# Reshaping a minibinder for a Flavobacterium immunity protein

The starting design is an 88-residue minibinder that lays two helices against its target, immunity protein 27 of a Flavobacterium polymorphic toxin system.

Target sequence: MKFNIELKSDENLLIGSWKMDGGKVVVDEVCERIEKLKDNYLKKVTVDKSGWEILYQDPKDKRYWLLFYSNSEYHGGSAPTLKMITQTEVTEKFGLLK

Starting design: DKVEELEEELEEVEYLLKYFIKEFIDFKERLKNIEKFIKEAKKEGDDEAAKKYKKRYKQGKKYLKDVEEAIKELEKEYKKLKKKKKKQ

In silico complex, binder last:
């Protein structure tokens, strides 16, 4: 249970990670935080045609956040990534929202 | 207390199971949508879109397989912990 489910003004990238280590499943705190943010704080704006990338907006500071699953060679394969993107990037990926 | 420690471990495994089952359900639905868009792209002759969605499909299938394996391992751990608790 986390008391602070908001994004700080200096945060711009959350990269989750989980893996199987010797038959044990290990999920990092960032994966759990991303889940809580998308379920309880961020406002879903739209999704790309394939449903692979999801656009969220922070209700307080109006920043845009892109949720996607990159195939990172960092640790154990694909995991959720939440990345702040600019209005220009939003328009390029999703078209004009208003 | 050994019973209390086993109960805490069971709660953690239950939490992780819920996390991965939700991921499994979500991604299974995403893969169905991607399959539909691959068919649509091919029907329209849009080879670049079809290639893009096929790449996403492969990535999603790999992730779903990894999630499925995580669920299986967590179920094994759950059964082990339940047996240990029962013997206490």
């Amino acid at each position: 249970m986390k008391f602070n489910i908001e994004l700080k003004s200096d945060e711009n990238l959350l990269i989750g990670s989980w893996k199987m280590d010797g038959g044990k499943v290990v999920v990092d705190e960032v994966c759990e935080r991303i889940e809580k943010l998308k379920d309880n704080y961020l406002k879903k704006v739209t999704v790309d045609k394939s449903g692979w990338e999801i656009l969220y907006q922070d209700p307080k500071d109006k920043r845009y956040w892109l949720l996607f699953y990159s195939n990172s060679e960092y640790h154990g394969g694909s995991a959720p990534t939440l990345k702040m993107i600019t209005q220009t990037e939003v328009t390029e990926k999703f078209g004009l929202l208003k | 207390d050994k019973v209390e420690e086993l109960e805490e471990e069971l709660e953690e495994v239950e939490y992780l199971l819920k996390y991965f089952i939700k991921e499994f359900i979500d991604f299974k639905e995403r893969l169905k949508n991607i399959e539909k868009f691959i068919k649509e792209a091919k029907k329209e002759g849009d080879d670049e879109a079809a290639k893009k969605y096929k790449k996403r499909y492969k990535q999603g299938k790999k992730y779903l397989k990894d999630v499925e394996e995580a669920i299986k391992e967590l179920e094994k751990e759950y059964k082990k912990l339940k047996k240990k608790k029962k013997k206490q």

Helix 1 passes the target's acidic Glu32, Glu35 and Asp39. Both helices touch a hydrophobic patch around target Trp18 and Val25, and a loop bearing target Trp52.

All structures and binding outcomes here are in silico predictions from a model's assessment of the interface, not measurements. Each step mutates the template, the best binder design so far.

## Step 1

Q: Binder Phe20, on helix 1, rests against target Trp18, Val25 and Val27. What does F20I do?

A: Predicted binding is weaker, and the template stays. No reliable pose emerges, but isoleucine may cover this patch less well than a flat ring.

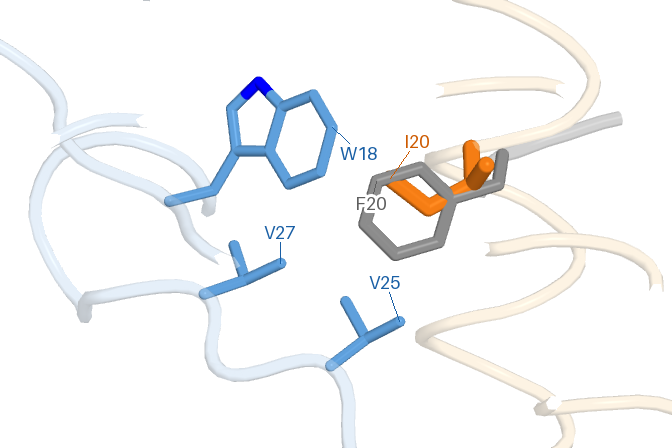
F20I, with the old side chain gray, the new one orange, and target Trp18, Val25 and Val27 blue. Dashes in these pictures mark polar contacts in a single prediction; the discussion ignores those that don't recur across predictions.

## Step 2

Q: On helix 2, binder Tyr53 touches target Ser50. How does Y53T fare?

A: The prediction is essentially unchanged, so the template stands. Threonine only grazes Ser50, suggesting that the ring contributes little.

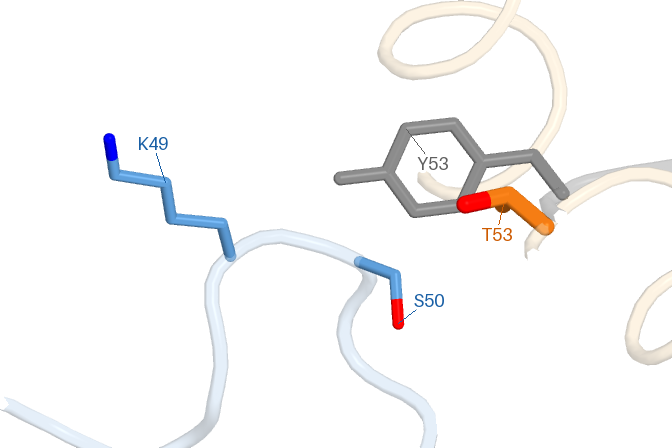
Y53T beside target Lys49 and Ser50.

## Step 3

Q: Binder Phe37 lies against target Lys49 and Ser50, and binder Val67 against target Trp18. What follows from F37K+V67I?

A: The pair outperforms in silico and becomes the template. Yet the lysine only brushes Lys49, and the isoleucine hardly meets Trp18. Binder Arg56 and Tyr63 also lose polar links, so the contacts do not explain the gain.

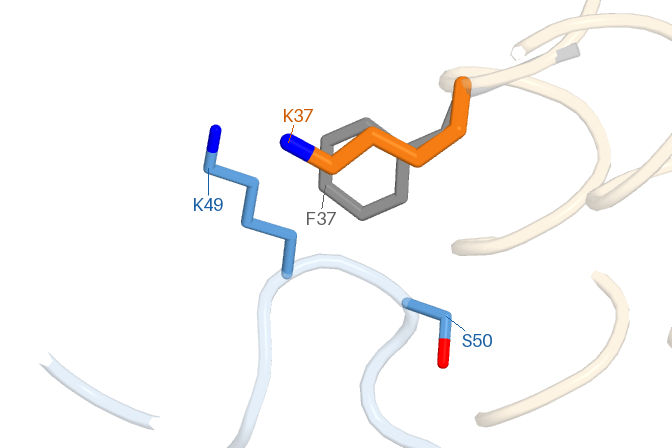
F37K beside target Lys49 and Ser50.

## Step 4

Q: Binder Arg30 hydrogen-bonds to the target's Trp52 backbone and touches its Tyr69, while binder Glu69 meets target Met20. What about R30W+E69Y?

A: The calculation disfavors the pair, and it is dropped. The tyrosine keeps the Met20 contact, and the tryptophan lies on target Gly51 and Trp52, bonding to the Gly51 backbone. Binder Ile34 loses Trp52, perhaps crowded out by the new ring.

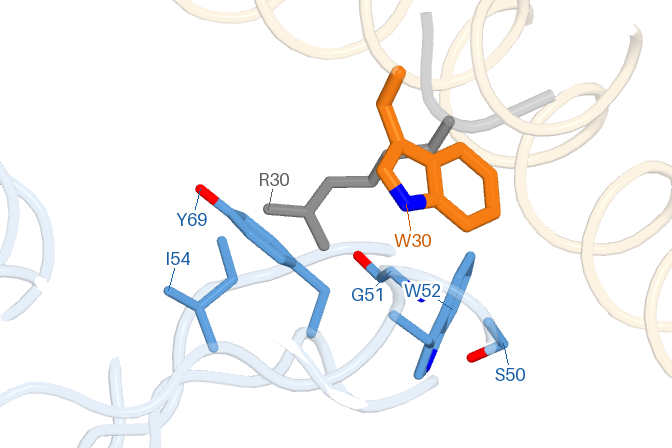
R30W near target Gly51, Trp52 and Tyr69.

## Step 5

Q: Binder Leu16 sits on target Val27. Does L16M matter?

A: Predicted binding holds about level, and leucine stays. Methionine also reaches Val27, so similarly sized hydrophobic side chains seem interchangeable here.

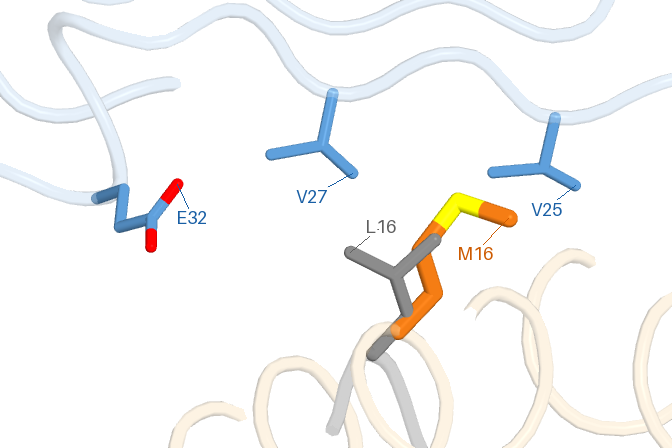
L16M near target Val25, Val27 and Glu32.

## Step 6

Q: Binder Tyr15 touches target Glu32, while binder Phe27, Ile34 and Gln59 surround target Trp52. What does Y15I+F27S+I34R+Q59D bring?

A: It is predicted to destabilize the complex greatly and is discarded. The binder cannot be placed confidently. Ringing Trp52 with polar groups may be costly, though no single mutation can be blamed.

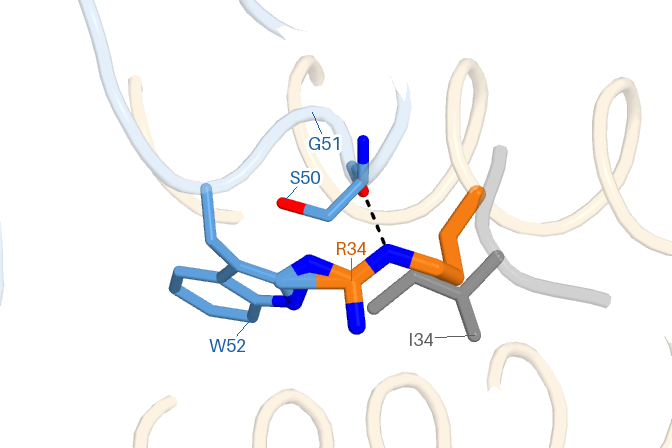
I34R beside target Ser50, Gly51 and Trp52.

## Step 7

Q: Binder Tyr19 contacts target Glu35, binder Arg30 target Trp52 and Tyr69, and binder Asp66 target Trp18 and Gly76. How does Y19N+R30Y+D66E compare?

A: It underperforms badly in silico, leaving the template unchanged. With the pose uncertain, lost aromatic packing at position 19 and a bulky ring at 30 are only possible causes.

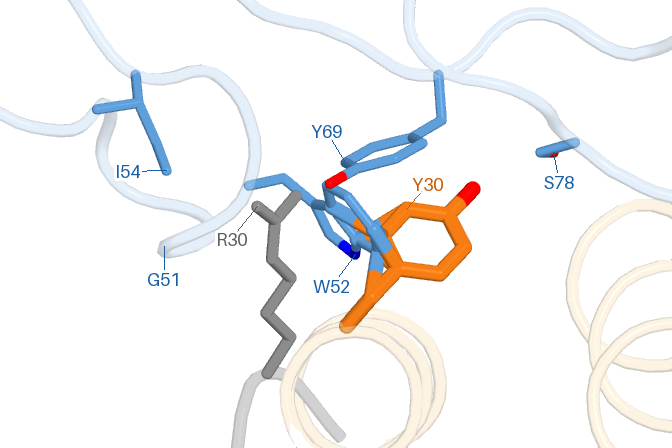
R30Y near target Trp52, Ile54 and Tyr69.

## Step 8

Q: Binder Tyr15 leans on target Glu32, and binder Phe20 on the target's Trp18 patch. What happens with Y15W+F20Y?

A: Predicted binding is far weaker, and neither mutation is kept. The model settles on no dependable pose. A hydroxyl may suit the hydrophobic patch poorly, but the larger ring at 15 could also contribute.

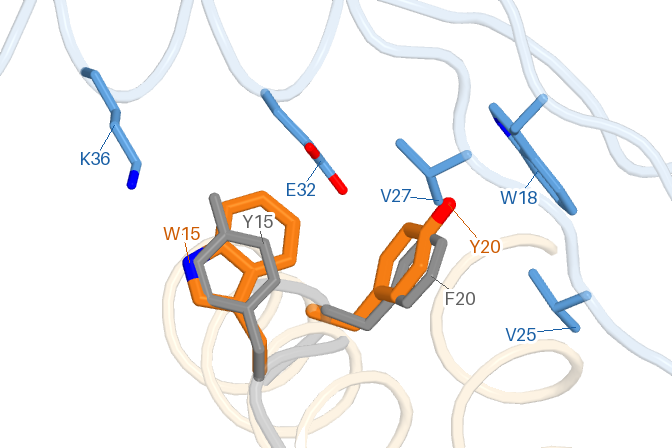
Y15W+F20Y with target Trp18, Val25, Val27 and Glu32.

## Step 9

Q: Binder Glu23 lies near the target's like-charged Glu35, forms a salt bridge with its Lys38 and hydrogen-bonds to its Tyr69. What does E23Q do?

A: The calculation favors it, and it enters the template. Glutamine hydrogen-bonds to Glu35, and binder Phe27 gains target Ser78. Turning a repulsion into a hydrogen bond apparently outweighs the lost links.

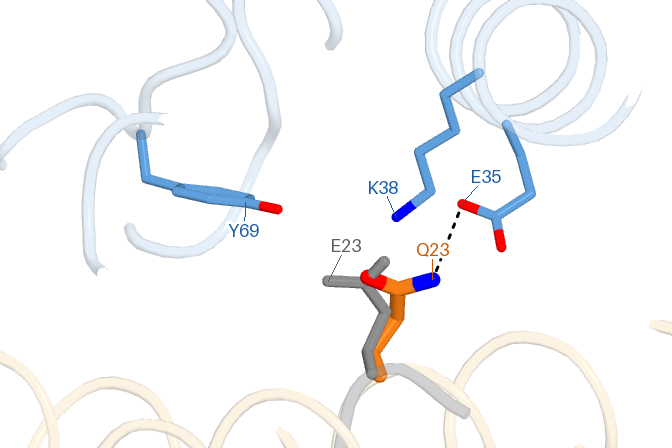
E23Q among target Glu35, Lys38 and Tyr69.

## Step 10

Q: Binder Phe27 and Tyr63 both touch target Trp52, Tyr69 and Ser78, with Tyr63 also bonding to target Asn71 and Gly77. Binder Asp66 meets target Trp18. What comes of F27T+Y63R+D66I?

A: Predicted binding is stronger, and all three carry forward. Threonine retains Trp52, arginine adds Trp18 and bonds to the Ser78 backbone, and isoleucine covers target Trp18, Met20 and Gly77. Binder Tyr19 also gains a hydrogen bond to Trp18. Replacing a charge on this hydrophobic patch plausibly helps, but that mutation is not tested alone.

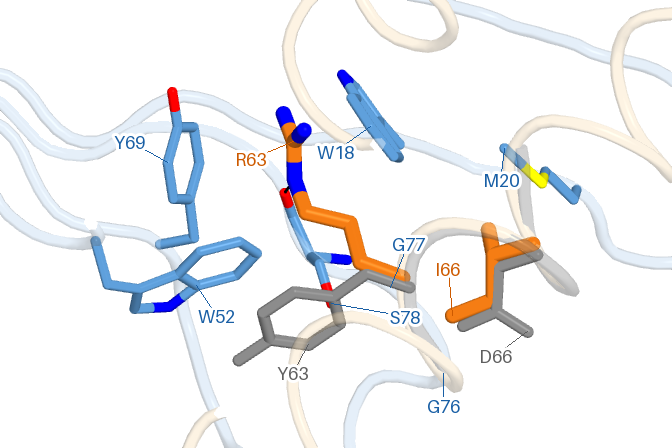
Y63R+D66I near target Trp18, Met20, Tyr69 and Ser78.

## Step 11

Q: Binder Gln23 hydrogen-bonds to target Glu35. How does Q23S fare?

A: It is strongly disfavored by the calculation, so glutamine remains. No trustworthy pose results. Removing the charge seems insufficient, and serine may be too short to reach Glu35.

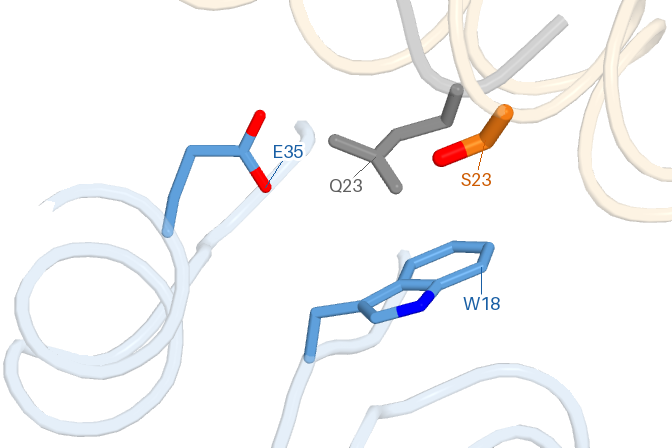
Q23S near target Trp18 and Glu35.

## Step 12

Q: Binder Leu16 touches target Val27, and binder Ala70 target Met20 and Val25. What does L16W+A70W do?

A: The pair underperforms by a wide margin in silico and is set aside. Binder Trp16 adds target Glu32, and binder Trp70 adds target Trp18 and Lys19. However, binder Phe20 loses Met20 and Val25, and binder Tyr19 loses Val27. The large rings probably displace existing packing.

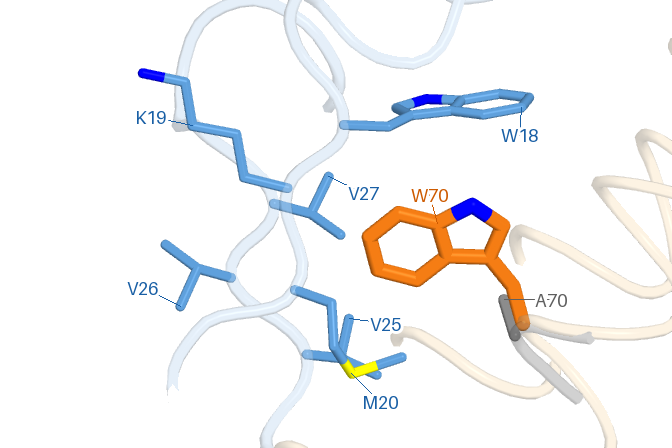
A70W against target Trp18, Lys19, Met20 and Val25.

## Step 13

Q: Binder Arg30 hydrogen-bonds to target Trp52 and Tyr69, while binder Ile34 touches target Ser50. What follows from R30T+I34L?

A: The pair is predicted to stabilize the complex and joins the template. Threonine sits on target Gly51 and Trp52, and leucine on Ser50 and Trp52. Binder Leu31 and the binder's Arg56 backbone also engage Trp52, suggesting a closer fit around that loop.

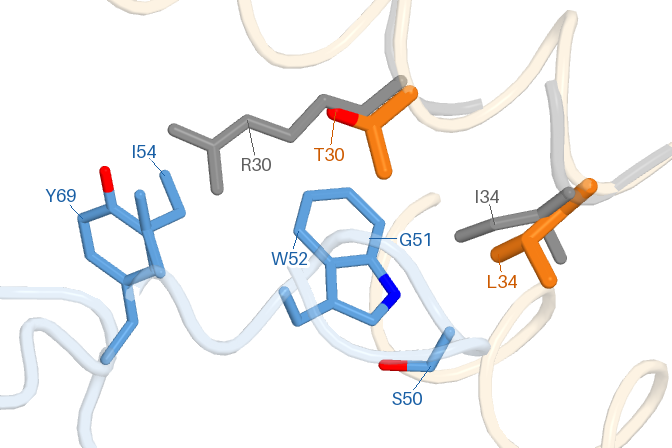
R30T+I34L around target Ser50, Gly51 and Trp52.

## Step 14

Q: Binder Leu74, on helix 2, rests on target Val25. What about L74R?

A: Predicted binding weakens, so leucine is retained. Arginine bonds to the Val25 backbone but approaches the target's positive Lys24. Although binder Glu77 gains a salt bridge to Lys24, repulsion and lost packing on target Met20 and Val27 likely cost more.

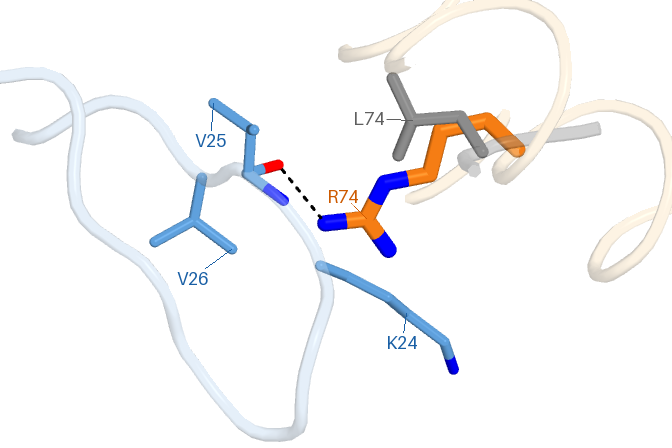
L74R beside target Lys24 and Val25.

## Step 15

Q: Binder Gln59 just skims target Asn71. How does Q59R compare?

A: It underperforms in silico and is not kept. Arginine hydrogen-bonds to Asn71, while binder Phe20 loses target Met20. These contacts offer no clear explanation.

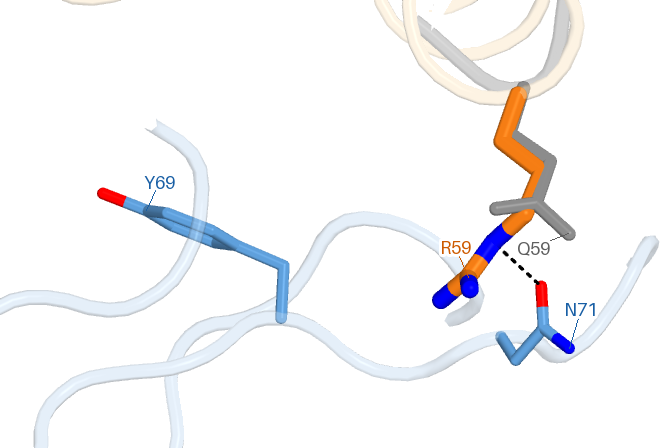
Q59R near target Tyr69 and Asn71.

## Step 16

Q: Binder Tyr15 touches target Glu32, binder Asp26 grazes target Lys38, and binder Arg56 bonds to target Ser50 and Trp52. Binder Glu69 has no consistent partner. What does Y15K+D26E+R56Y+E69L bring?

A: The calculation favors the set, making it the template. Binder Lys15 forms a salt bridge with Glu32, and binder Glu26 forms one with Lys38, despite nearby target Glu35 and Asp39. The tyrosine lies on target Lys49 and Ser50 and keeps the backbone bond to Trp52, while the leucine finds no lasting contact. Charge pairing may help, but the contributions cannot be separated.

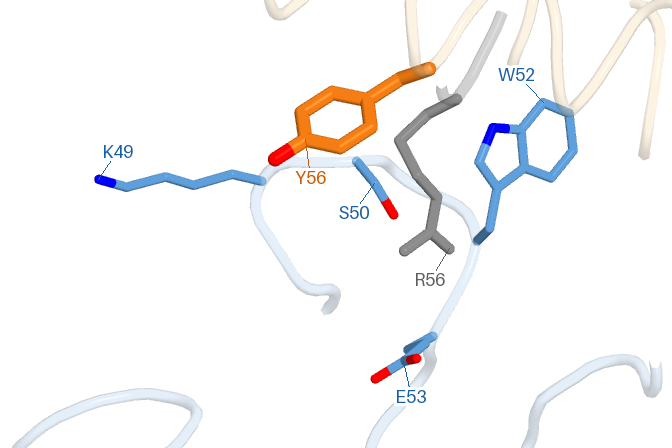
R56Y beside target Lys49, Ser50 and Trp52.

## The resulting design

The best design comes from step 16 and carries the mutations of steps 3, 9, 10, 13 and 16. Its predicted binding is far stronger than the starting design's, and its interface is modelled with confidence.

Final sequence: DKVEELEEELEEVEKLLKYFIKQFIETKETLKNLEKKIKEAKKEGDDEAAKKYKKYYKQGKKRLKIIELAIKELEKEYKKLKKKKKKQ

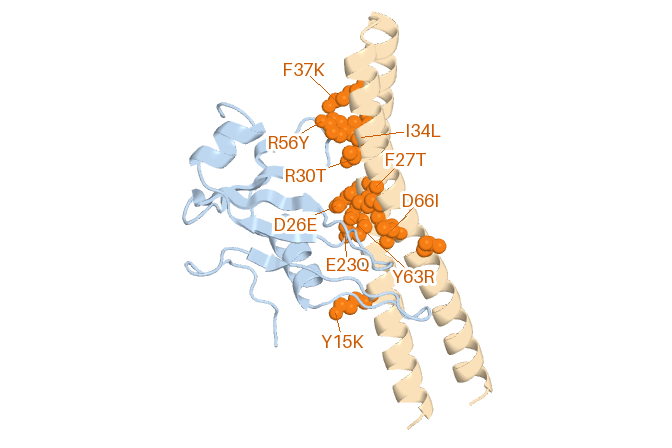
The final complex, with the target pale blue, the binder pale orange and side chains that differ from the start as orange spheres.

## What this target wants

At the target's Trp18 patch, the predictions favor hydrophobic cover without crowding. The binder supplies Phe20, Tyr19, Leu74, leucine or methionine at 16, isoleucines at 66 and 67, and a small residue at 70.

Along the target's acidic helix, they favor glutamine at binder position 23, neutral yet long enough to bond to target Glu35. Binder Lys15, Lys22 and Glu26 flank it with salt bridges.

Around target Trp52, they favor modest side chains: binder Thr27, Thr30, Leu31 and Leu34, with Tyr56 and Gln59 alongside. Single mutations support the preferences at binder positions 20, 23, 59 and 74, while most others rest on grouped mutations or modelled contacts.

The predictions argue against replacing binder Phe20, shortening Gln23, or placing arginine at 59 or 74. Combinations with bulky rings at 16, 30 or 70 are also disfavored, even when those rings add contacts.